The target is the bacterial heat shock protein Hsp20; the sequence used may be a single domain of it.

Target sequence: MYLSRVMQILINSENGIYQKNIWQPSADIYRIEQGWLVKLDLAGVRSEDIHLSVRGQHLIIQGLRRDWIVETGQQYYSMEIAYNRFKRVIELPTHLEHARITTEYRDGMLLIWLKTAPKGGL

Starting binder, a nanobody, with residues in both chains numbered sequentially: QVQLQESGGGLVQAGGSLRLSCATSTHLSDLLSVAWFRQAPGKEREFVAVLGFSSDSADYANSVKNRFTISRDNAKNTVYLQMNSLKPEDTAVYYCAAEEKSISLARLLRGDNWGQGTQVTVSS

Predicted structure:
Amino acid sequence: MYLSRVMQILINSENGIYQKNIWQPSADIYRIEQGWLVKLDLAGVRSEDIHLSVRGQHLIIQGLRRDWIVETGQQYYSMEIAYNRFKRVIELPTHLEHARITTEYRDGMLLIWLKTAPKGGL
Amino acid sequence: QVQLQESGGGLVQAGGSLRLSCATSTHLSDLLSVAWFRQAPGKEREFVAVLGFSSDSADYANSVKNRFTISRDNAKNTVYLQMNSLKPEDTAVYYCAAEEKSISLARLLRGDNWGQGTQVTVSS
């Protein structure tokens, strides 16, 4: 089902903060013993195209989802999947600068464990 | 992409001292921090010490406070762990690890932000 042209313009202008082809992956955040588990849906993203960084209380996940299907002469019918650059910034209620970070990436789901020391959040 | 190499491990008598070195392939100012971890046989890898480069601040595990000192030499792109008053409980493989400003998941999965380790053995 297609949105009208006017509705498409209104939706795009209200979402203008995220214009420039930057999508935000969906994420679940779990409190666990001695830290946090962050789970991100990055279906179709290669591990070499995912970048992780930690600054203060922020975990930053960013990268690129490539569209590997390329054919010429096609006309758009319905296009919903976001490609190209993505960025997700997750703020946790503790400093993460010395957290032990371990990861698992399987079937397009990224799991990030951020474990801190039992006392003081180290 | 940073690469790390530990050195300076060996056999030492209890009460003795060793200095470990962690040479990095990049300027230390390109990193956020370098930390030392250790792993004894049959145990999980544990935090030892960390040096943050923007704050020039150090922090230590309680078990090594006042015995170990982390420091750096920017000209040599090297972080040191001075270990004094060594105990048999300090016996482990010591690893350095870099906190990069950004790291790819592929590098993290391969463990490219870690050195290969240096053995420290403290005899009683």

The structures described here are computed models, and whether a mutation strengthens, weakens or preserves binding was likewise judged by computation, not measured.

## Trial 1: L32Q/S104K/L109N

The first trial changes Leu32 in CDR1 and Ser104 and Leu109 in CDR3 of the binder. The starting design has no pose reliable enough to say what these residues touch. Binding was evaluated computationally for L32Q/S104K/L109N, which is predicted to hurt binding. The starting design stays the parent sequence. The variant has no reliable pose either, so contacts cannot explain the result. One possible reason is that two greasy leucines become polar, but the three mutations cannot be separated.

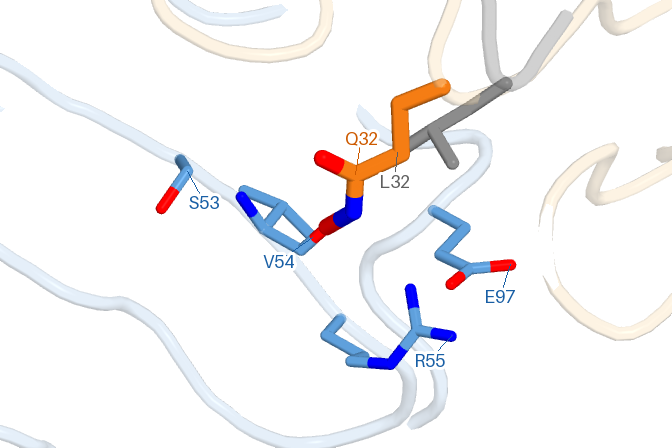
L32Q in close-up, with the old side chain gray, the new one orange and the target's Ser53, Val54, Arg55 and Glu97 blue. Throughout, dashed lines are the polar contacts of just the one model drawn; the description keeps to bonds found in a majority of the models.

## Trial 2: D112R

Asp112 lies late in CDR3, and its contacts in the parent sequence are unknown for want of a dependable pose. Predicted binding verdict, D112R in the binder: much improved. The mutation is carried forward. The complex now settles into a pose that can be read, yet Arg112 itself holds no steady contact with the target. The swap reverses a charge, but the contacts do not show why that should help so much.

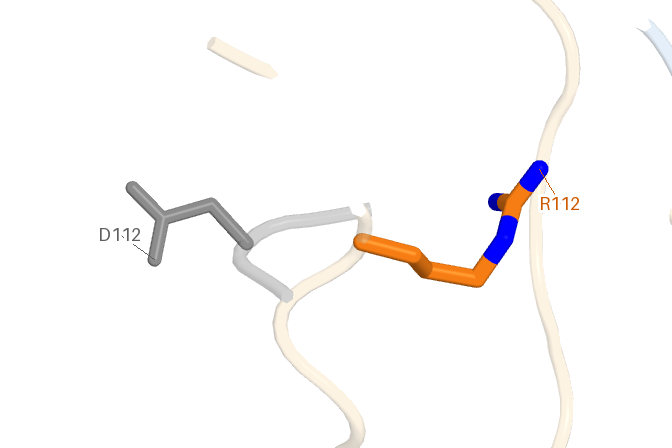
D112R in close-up, with the old binder laid onto the new pose and no target residue near enough to be drawn.

## Trial 3: E99R

Glu99 sits at the start of CDR3, where its side chain hydrogen-bonds to the backbone of the target's Ile101. Introducing E99R into the binder is predicted to decrease its affinity for the target. The parent sequence is unchanged. Arg99 finds new partners, the backbones of the target's Glu97 and Ala99, and binder Ala106 now packs against Ser47. In exchange, binder Phe37 leaves Arg100, Ser57 loses a hydrogen bond to Glu97, and Leu109 loses Tyr105. A likely reason is charge: a positive side chain is a poor neighbor for the target's Arg100.

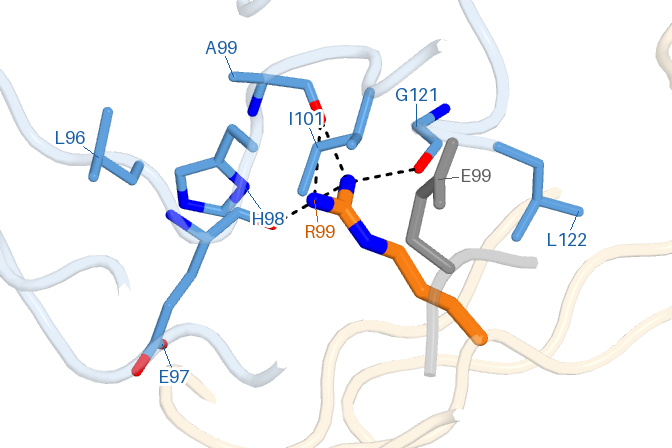
E99R in close-up, with the target's Leu96, Glu97, His98, Ala99, Ile101, Gly121 and Leu122.

## Trial 4: L32I/V50I/L105T

Three greasy positions change together. Leu32 in CDR1 packs against the target's Val54 and Glu97, and Val50 in CDR2 against His98. Leu105 in CDR3 packs against Ser47, Ile50, Leu52, Thr103, Tyr105 and Leu110, while its backbone pairs with that of Ile50. L32I/V50I/L105T is expected to weaken binding severely, so none of it is kept. The variant has no dependable pose. Threonine is smaller and more polar than leucine, so lost packing at 105 may contribute, but this trial cannot divide the blame.

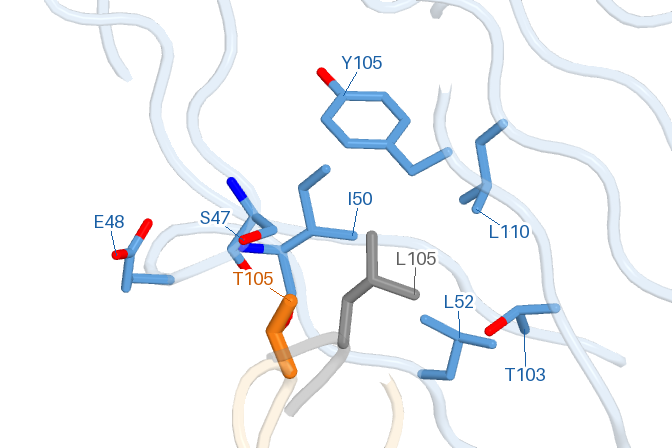
L105T in close-up, laid onto the earlier pose, with the target's Ser47, Glu48, Ile50, Leu52, Thr103, Tyr105 and Leu110.

## Trial 5: L105I

Position 105 is now changed alone, starting from the same broad leucine packing and backbone pairing with the target's Ile50. With L105I, the predicted affinity of the binder for the target rises. The mutation joins the parent sequence. Ile105 keeps the backbone pairing but packs steadily only on Ile50 and Leu110. Elsewhere, binder Glu99 now packs on Arg100 and Ala106 on Ser47. Isoleucine preserves the greasy character and size of leucine, which fits a tolerated swap; the shorter contact list at 105 does not explain a gain.

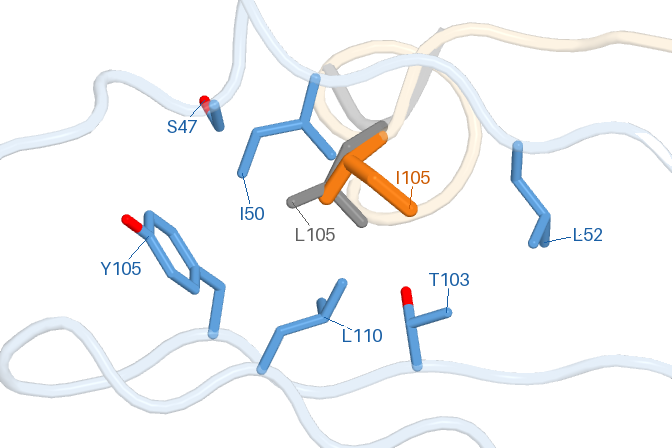
L105I in close-up, with the target's Ser47, Ile50, Leu52, Thr103, Tyr105 and Leu110.

## Trial 6: L32I

Leu32 in CDR1 still packs against the target's Val54 and Glu97. Binding was evaluated computationally for L32I on its own, which is predicted to hurt binding badly. Leucine stays in the parent sequence. No trustworthy pose remains, so there are no new contacts to read. The two side chains match in size and greasiness and differ only in shape, so the inference is that this spot is sensitive to how the side chain fills it.

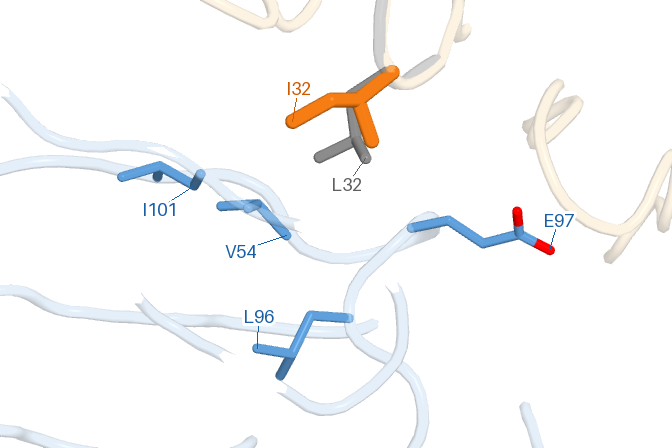
L32I in close-up, laid onto the earlier pose, with the target's Val54, Leu96, Glu97 and Ile101.

## Trial 7: S57M/I103K/L108D

Ser57 in CDR2 hydrogen-bonds to the target's His98 through both its backbone and its side chain. In CDR3, Ile103 pairs backbone to backbone with Leu52, and Leu108 packs against Thr103. Predicted binding verdict, S57M/I103K/L108D in the binder: much worsened. The parent sequence stands. The pose is no longer reliable. Methionine cannot replace serine's side-chain hydrogen bond, and aspartate is a poor substitute for leucine in packing; either could matter, but the trial does not separate them from I103K.

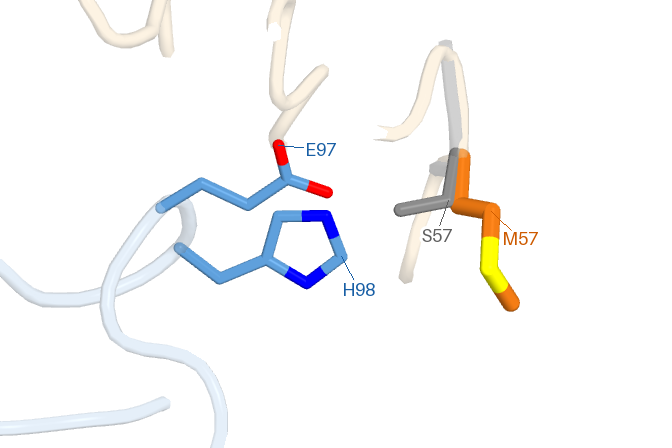
S57M in close-up, laid onto the earlier pose, with the target's Glu97 and His98.

## Trial 8: S104N/R110K

Ser104 in CDR3 makes only light contact with the target's Ile50 and His51, and Arg110, further along the loop, has no steady contact. Introducing S104N/R110K into the binder is predicted to increase its affinity for the target. Both mutations are carried forward. The side chain of Asn104 hydrogen-bonds to the backbones of Glu48 and Ile50 and packs on Glu48, while Ile105 adds packing on Leu52. Lys110 remains without a steady partner. Asparagine's longer polar side chain plausibly reaches what serine could not, though the pair was only tried together.

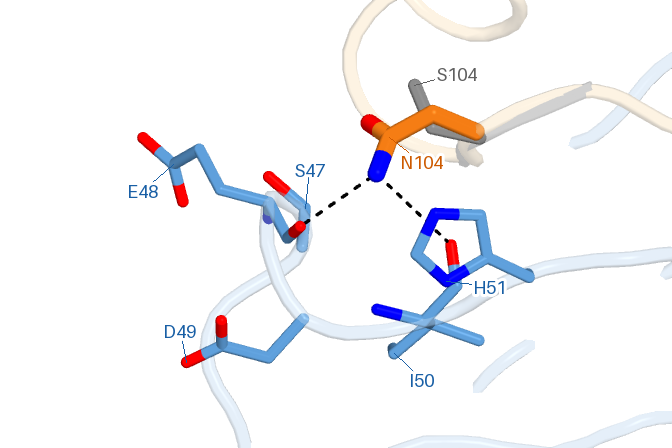
S104N in close-up, with the target's Ser47, Glu48, Asp49, Ile50 and His51.

## Trial 9: S33D/S102H/L109V

The side chain of Ser33 in CDR1 hydrogen-bonds to the backbone of the target's Glu97. In CDR3, Ser102 hydrogen-bonds to Ser53, and Leu109 packs on Thr103, Glu104 and Tyr105. S33D/S102H/L109V is expected to weaken binding severely, and the parent sequence is retained. With no dependable pose, the new contacts are unknown. A negative charge at 33, close to the target's Glu97, may be unwelcome, but the three mutations share the result.

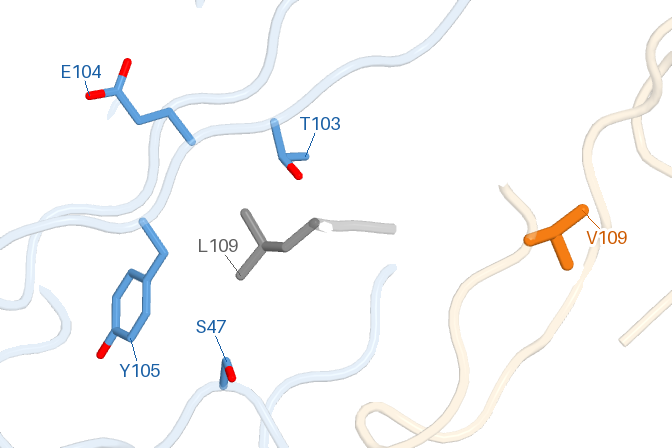
L109V in close-up, laid onto the earlier pose, with the target's Ser47, Thr103, Glu104 and Tyr105.

## Trial 10: R112D

This mutation restores the starting aspartate at 112, where Arg112 has no steady contact with the target. With R112D, the predicted affinity of the binder for the target falls. Arginine stays in the parent sequence. Asp112 forms a salt bridge with the target's Arg100, binder Glu99 forms another and also packs on Ile101, and binder Trp114 packs on Arg100. The extra contacts look favorable, so they do not explain the loss. The direction does agree with the earlier D112R swap.

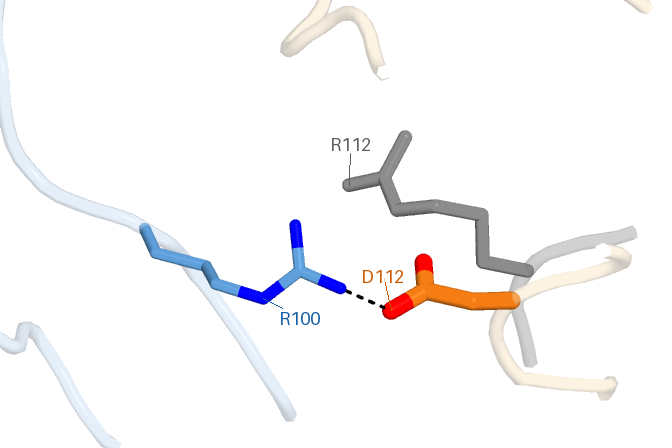
R112D in close-up, with the target's Arg100.

## Trial 11: G52Y/N104S/I105L

Gly52 in CDR2 lies lightly against the target's Glu97 and His98. Asn104 hydrogen-bonds to the backbones of Glu48 and Ile50 and packs on Glu48; Ile105 pairs with the backbone of Ile50 and packs on Ile50, Leu52 and Leu110. Binding was evaluated computationally for G52Y/N104S/I105L, which is predicted to hurt binding badly. The parent sequence does not change. Tyr52 packs on His98, Ser104 returns to light contact, and Leu105 regains its wider packing. The pose shifts, however, and binder Phe37 loses Arg100 while Val50 loses His98. Tyrosine's bulk may be part of the cause, but the mutations are not separated.

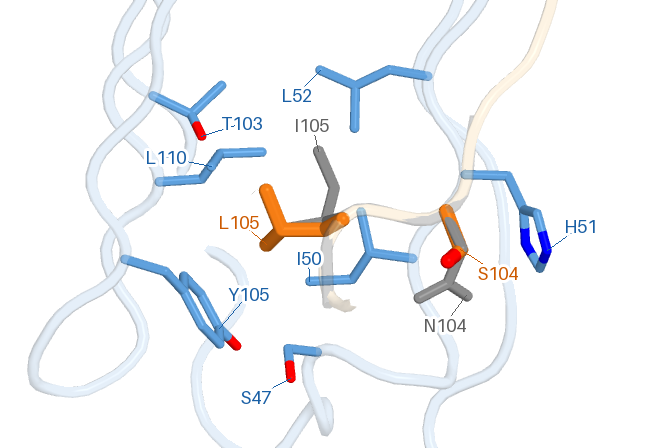
I105L and N104S in close-up, with the target's Ser47, Ile50, His51, Leu52, Thr103, Tyr105 and Leu110.

## Trial 12: I105Y

Ile105 still pairs with the backbone of the target's Ile50 and packs on Ile50, Leu52 and Leu110. Predicted binding verdict, I105Y in the binder: much worsened. Isoleucine is kept. The variant has no pose worth reading contacts from. Tyrosine is much larger and carries a polar hydroxyl, so a likely reason is that it does not fit where a compact greasy side chain does.

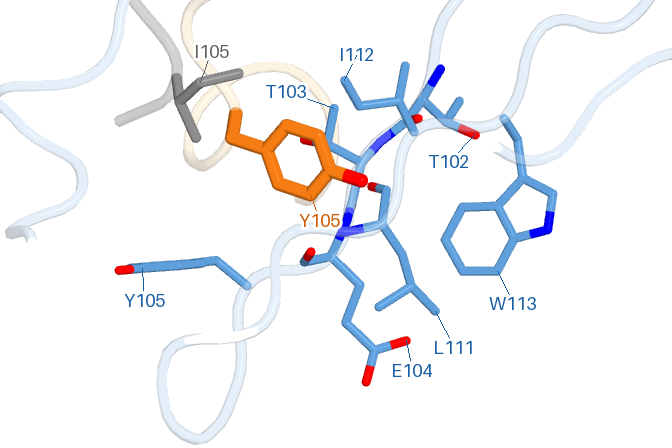
I105Y in close-up, laid onto the earlier pose, with the target's Thr102, Thr103, Glu104, Tyr105, Leu111, Ile112 and Trp113.

## Trial 13: F53L/D56G/R107D

Phe53 in CDR2 only grazes the target's Glu97. Asp56 in the same loop and Arg107 in CDR3 have no steady contact. Introducing F53L/D56G/R107D into the binder is predicted to increase its affinity for the target. All three enter the parent sequence. Leu53 gains a backbone hydrogen bond to Glu97, while Gly56 and Asp107 still touch nothing steadily. Nearby, binder Asp59 packs on and forms a salt bridge with Lys119, and the Asn62 side chain hydrogen-bonds to the backbone of Gly120. Ser57 loses its side-chain bond to His98, and Asn104 its bond to Ile50. The new pairing of opposite charges at Asp59 may help, but which mutation brings it about is unclear.

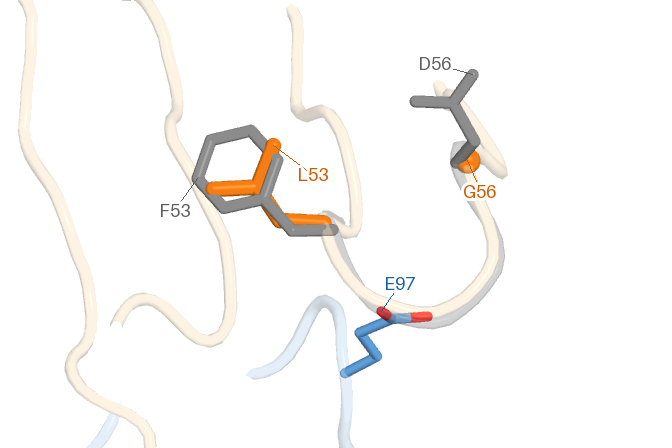
F53L and D56G in close-up, with the target's Glu97.

## Trial 14: L109V

Leu109 in CDR3 packs on the target's Thr103, Glu104 and Tyr105, and is now changed alone. L109V is expected to weaken binding severely, so leucine remains in the parent sequence. Val109 keeps only Thr103. Gly52 gains a backbone hydrogen bond to His98, but binder Phe37 loses Arg100 and Asn62 loses the backbone of Gly120. Valine is shorter than leucine, which probably accounts for the lost packing at 109.

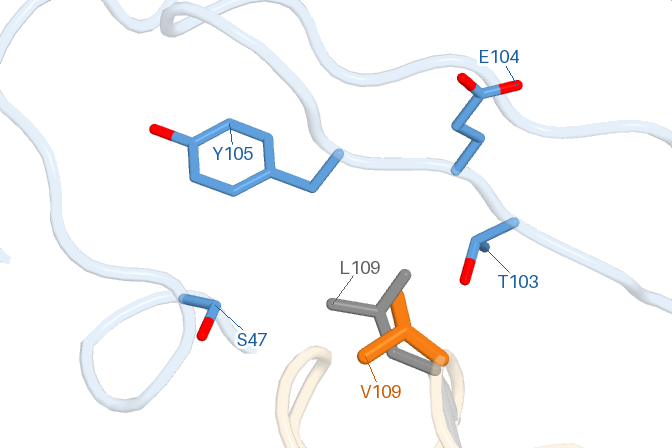
L109V in close-up, with the target's Ser47, Thr103, Glu104 and Tyr105.

## Trial 15: I105W

Ile105 holds the same backbone pairing with the target's Ile50 and the same packing on Ile50, Leu52 and Leu110. With I105W, the predicted affinity of the binder for the target falls steeply. The parent sequence keeps isoleucine. No reliable pose survives. Tryptophan is greasy but far larger, so size is the likely problem.

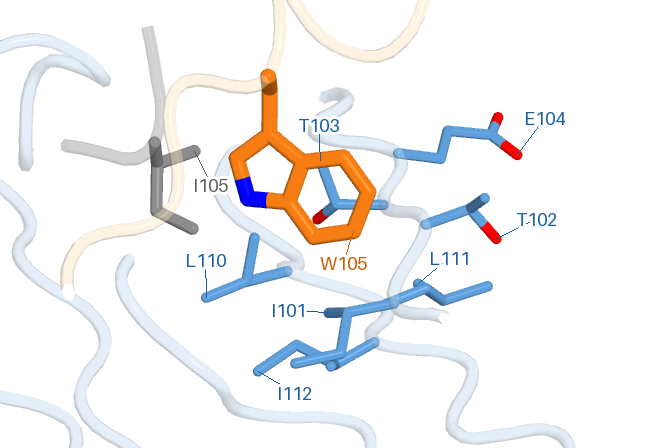
I105W in close-up, laid onto the earlier pose, with the target's Ile101, Thr102, Thr103, Glu104, Leu110, Leu111 and Ile112.

## Trial 16: G52Y

Gly52, lightly touching the target's Glu97 and His98, is now changed alone. Binding was evaluated computationally for G52Y, which is predicted to hurt binding. Glycine stays. Tyr52 packs on His98, but three binder residues lose their packing: Phe37 on Arg100, Phe47 on Ala117 and Val50 on His98. The likely reason is bulk, with one new contact gained at the expense of several others.

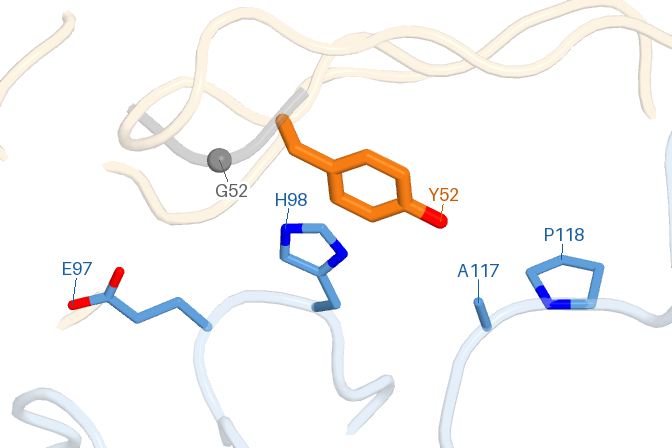
G52Y in close-up, with the target's Glu97, His98, Ala117 and Pro118.

## Trial 17: I105T

Ile105 is again the residue changed, with its backbone pairing to the target's Ile50 and packing on Ile50, Leu52 and Leu110. Predicted binding verdict, I105T in the binder: much worsened. The parent sequence is untouched. The pose is lost. Threonine is smaller and more polar than isoleucine, so it probably gives too little greasy packing here.

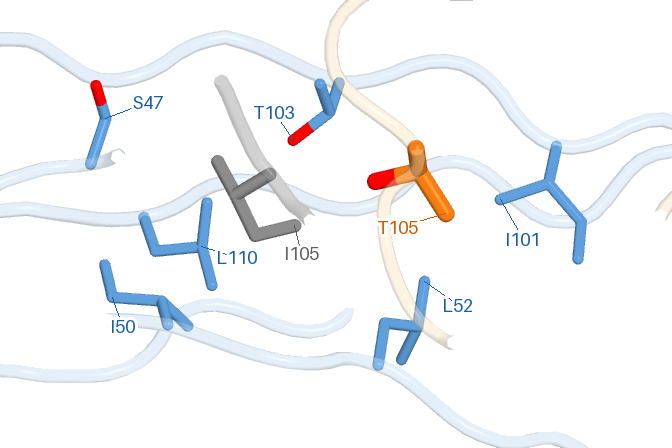
I105T in close-up, laid onto the earlier pose, with the target's Ser47, Ile50, Leu52, Ile101, Thr103 and Leu110.

## Trial 18: G52D

Gly52 makes the same light contact with the target's Glu97 and His98. Introducing G52D into the binder is predicted to decrease its affinity for the target sharply. Glycine is retained. There is no dependable pose to show where Asp52 goes. A negative charge placed near the target's Glu97 is a plausible cause.

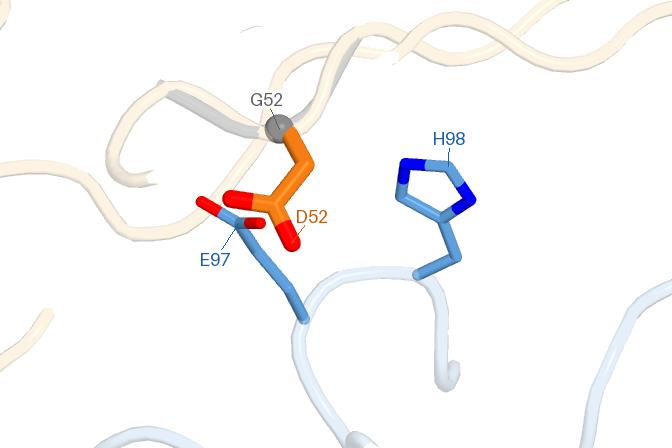
G52D in close-up, laid onto the earlier pose, with the target's Glu97 and His98.

## The best design and what this target wants

The best design is the parent sequence left by trial 13, which carries F53L/D56G/S104N/L105I/R107D/R110K/D112R relative to the start. It is predicted to bind far better than the starting design, with a confident modelled interface.

Final binder: QVQLQESGGGLVQAGGSLRLSCATSTHLSDLLSVAWFRQAPGKEREFVAVLGLSSGSADYANSVKNRFTISRDNAKNTVYLQMNSLKPEDTAVYYCAAEEKSINIADLLKGRNWGQGTQVTVSS

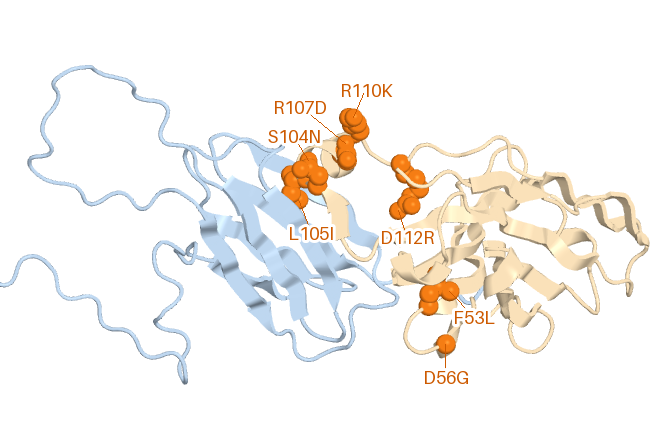
The whole final complex, with the target pale blue, the binder pale orange and the side chains that differ from the start shown as orange spheres.

The predictions favor a binder whose CDR3 lies along the target's strands, with backbone pairing to Ser47, Ile50, Leu52 and Val54. Position 105 is central. It wants a compact, greasy side chain: isoleucine is favored over leucine, while threonine, tyrosine and tryptophan are each predicted to be very costly. Position 109 wants leucine's full length against Thr103, Glu104 and Tyr105, and position 32 wants leucine itself, since even isoleucine is predicted to fail there.

Near the target's Arg100, keep the negative charge of Glu99. Charge logic does not extend to position 112, where arginine is favored over aspartate although the contacts do not show why. At 104, asparagine is the better-supported choice for reaching the backbone of the target's Glu48, with the caution that it was tested only alongside other mutations.

In CDR2, keep Gly52 small and uncharged, because both tyrosine and aspartate are predicted to weaken binding. The surrounding loop serves the target's Glu97 and His98 largely through backbone hydrogen bonds, while Asp59 offers a negative charge to Lys119. The F53L/D56G/R107D set is worth keeping whole until its members are tested singly. Above all, the predictions advise against bulk at 52 or 105, and against trading away greasy packing at 32, 105 or 109.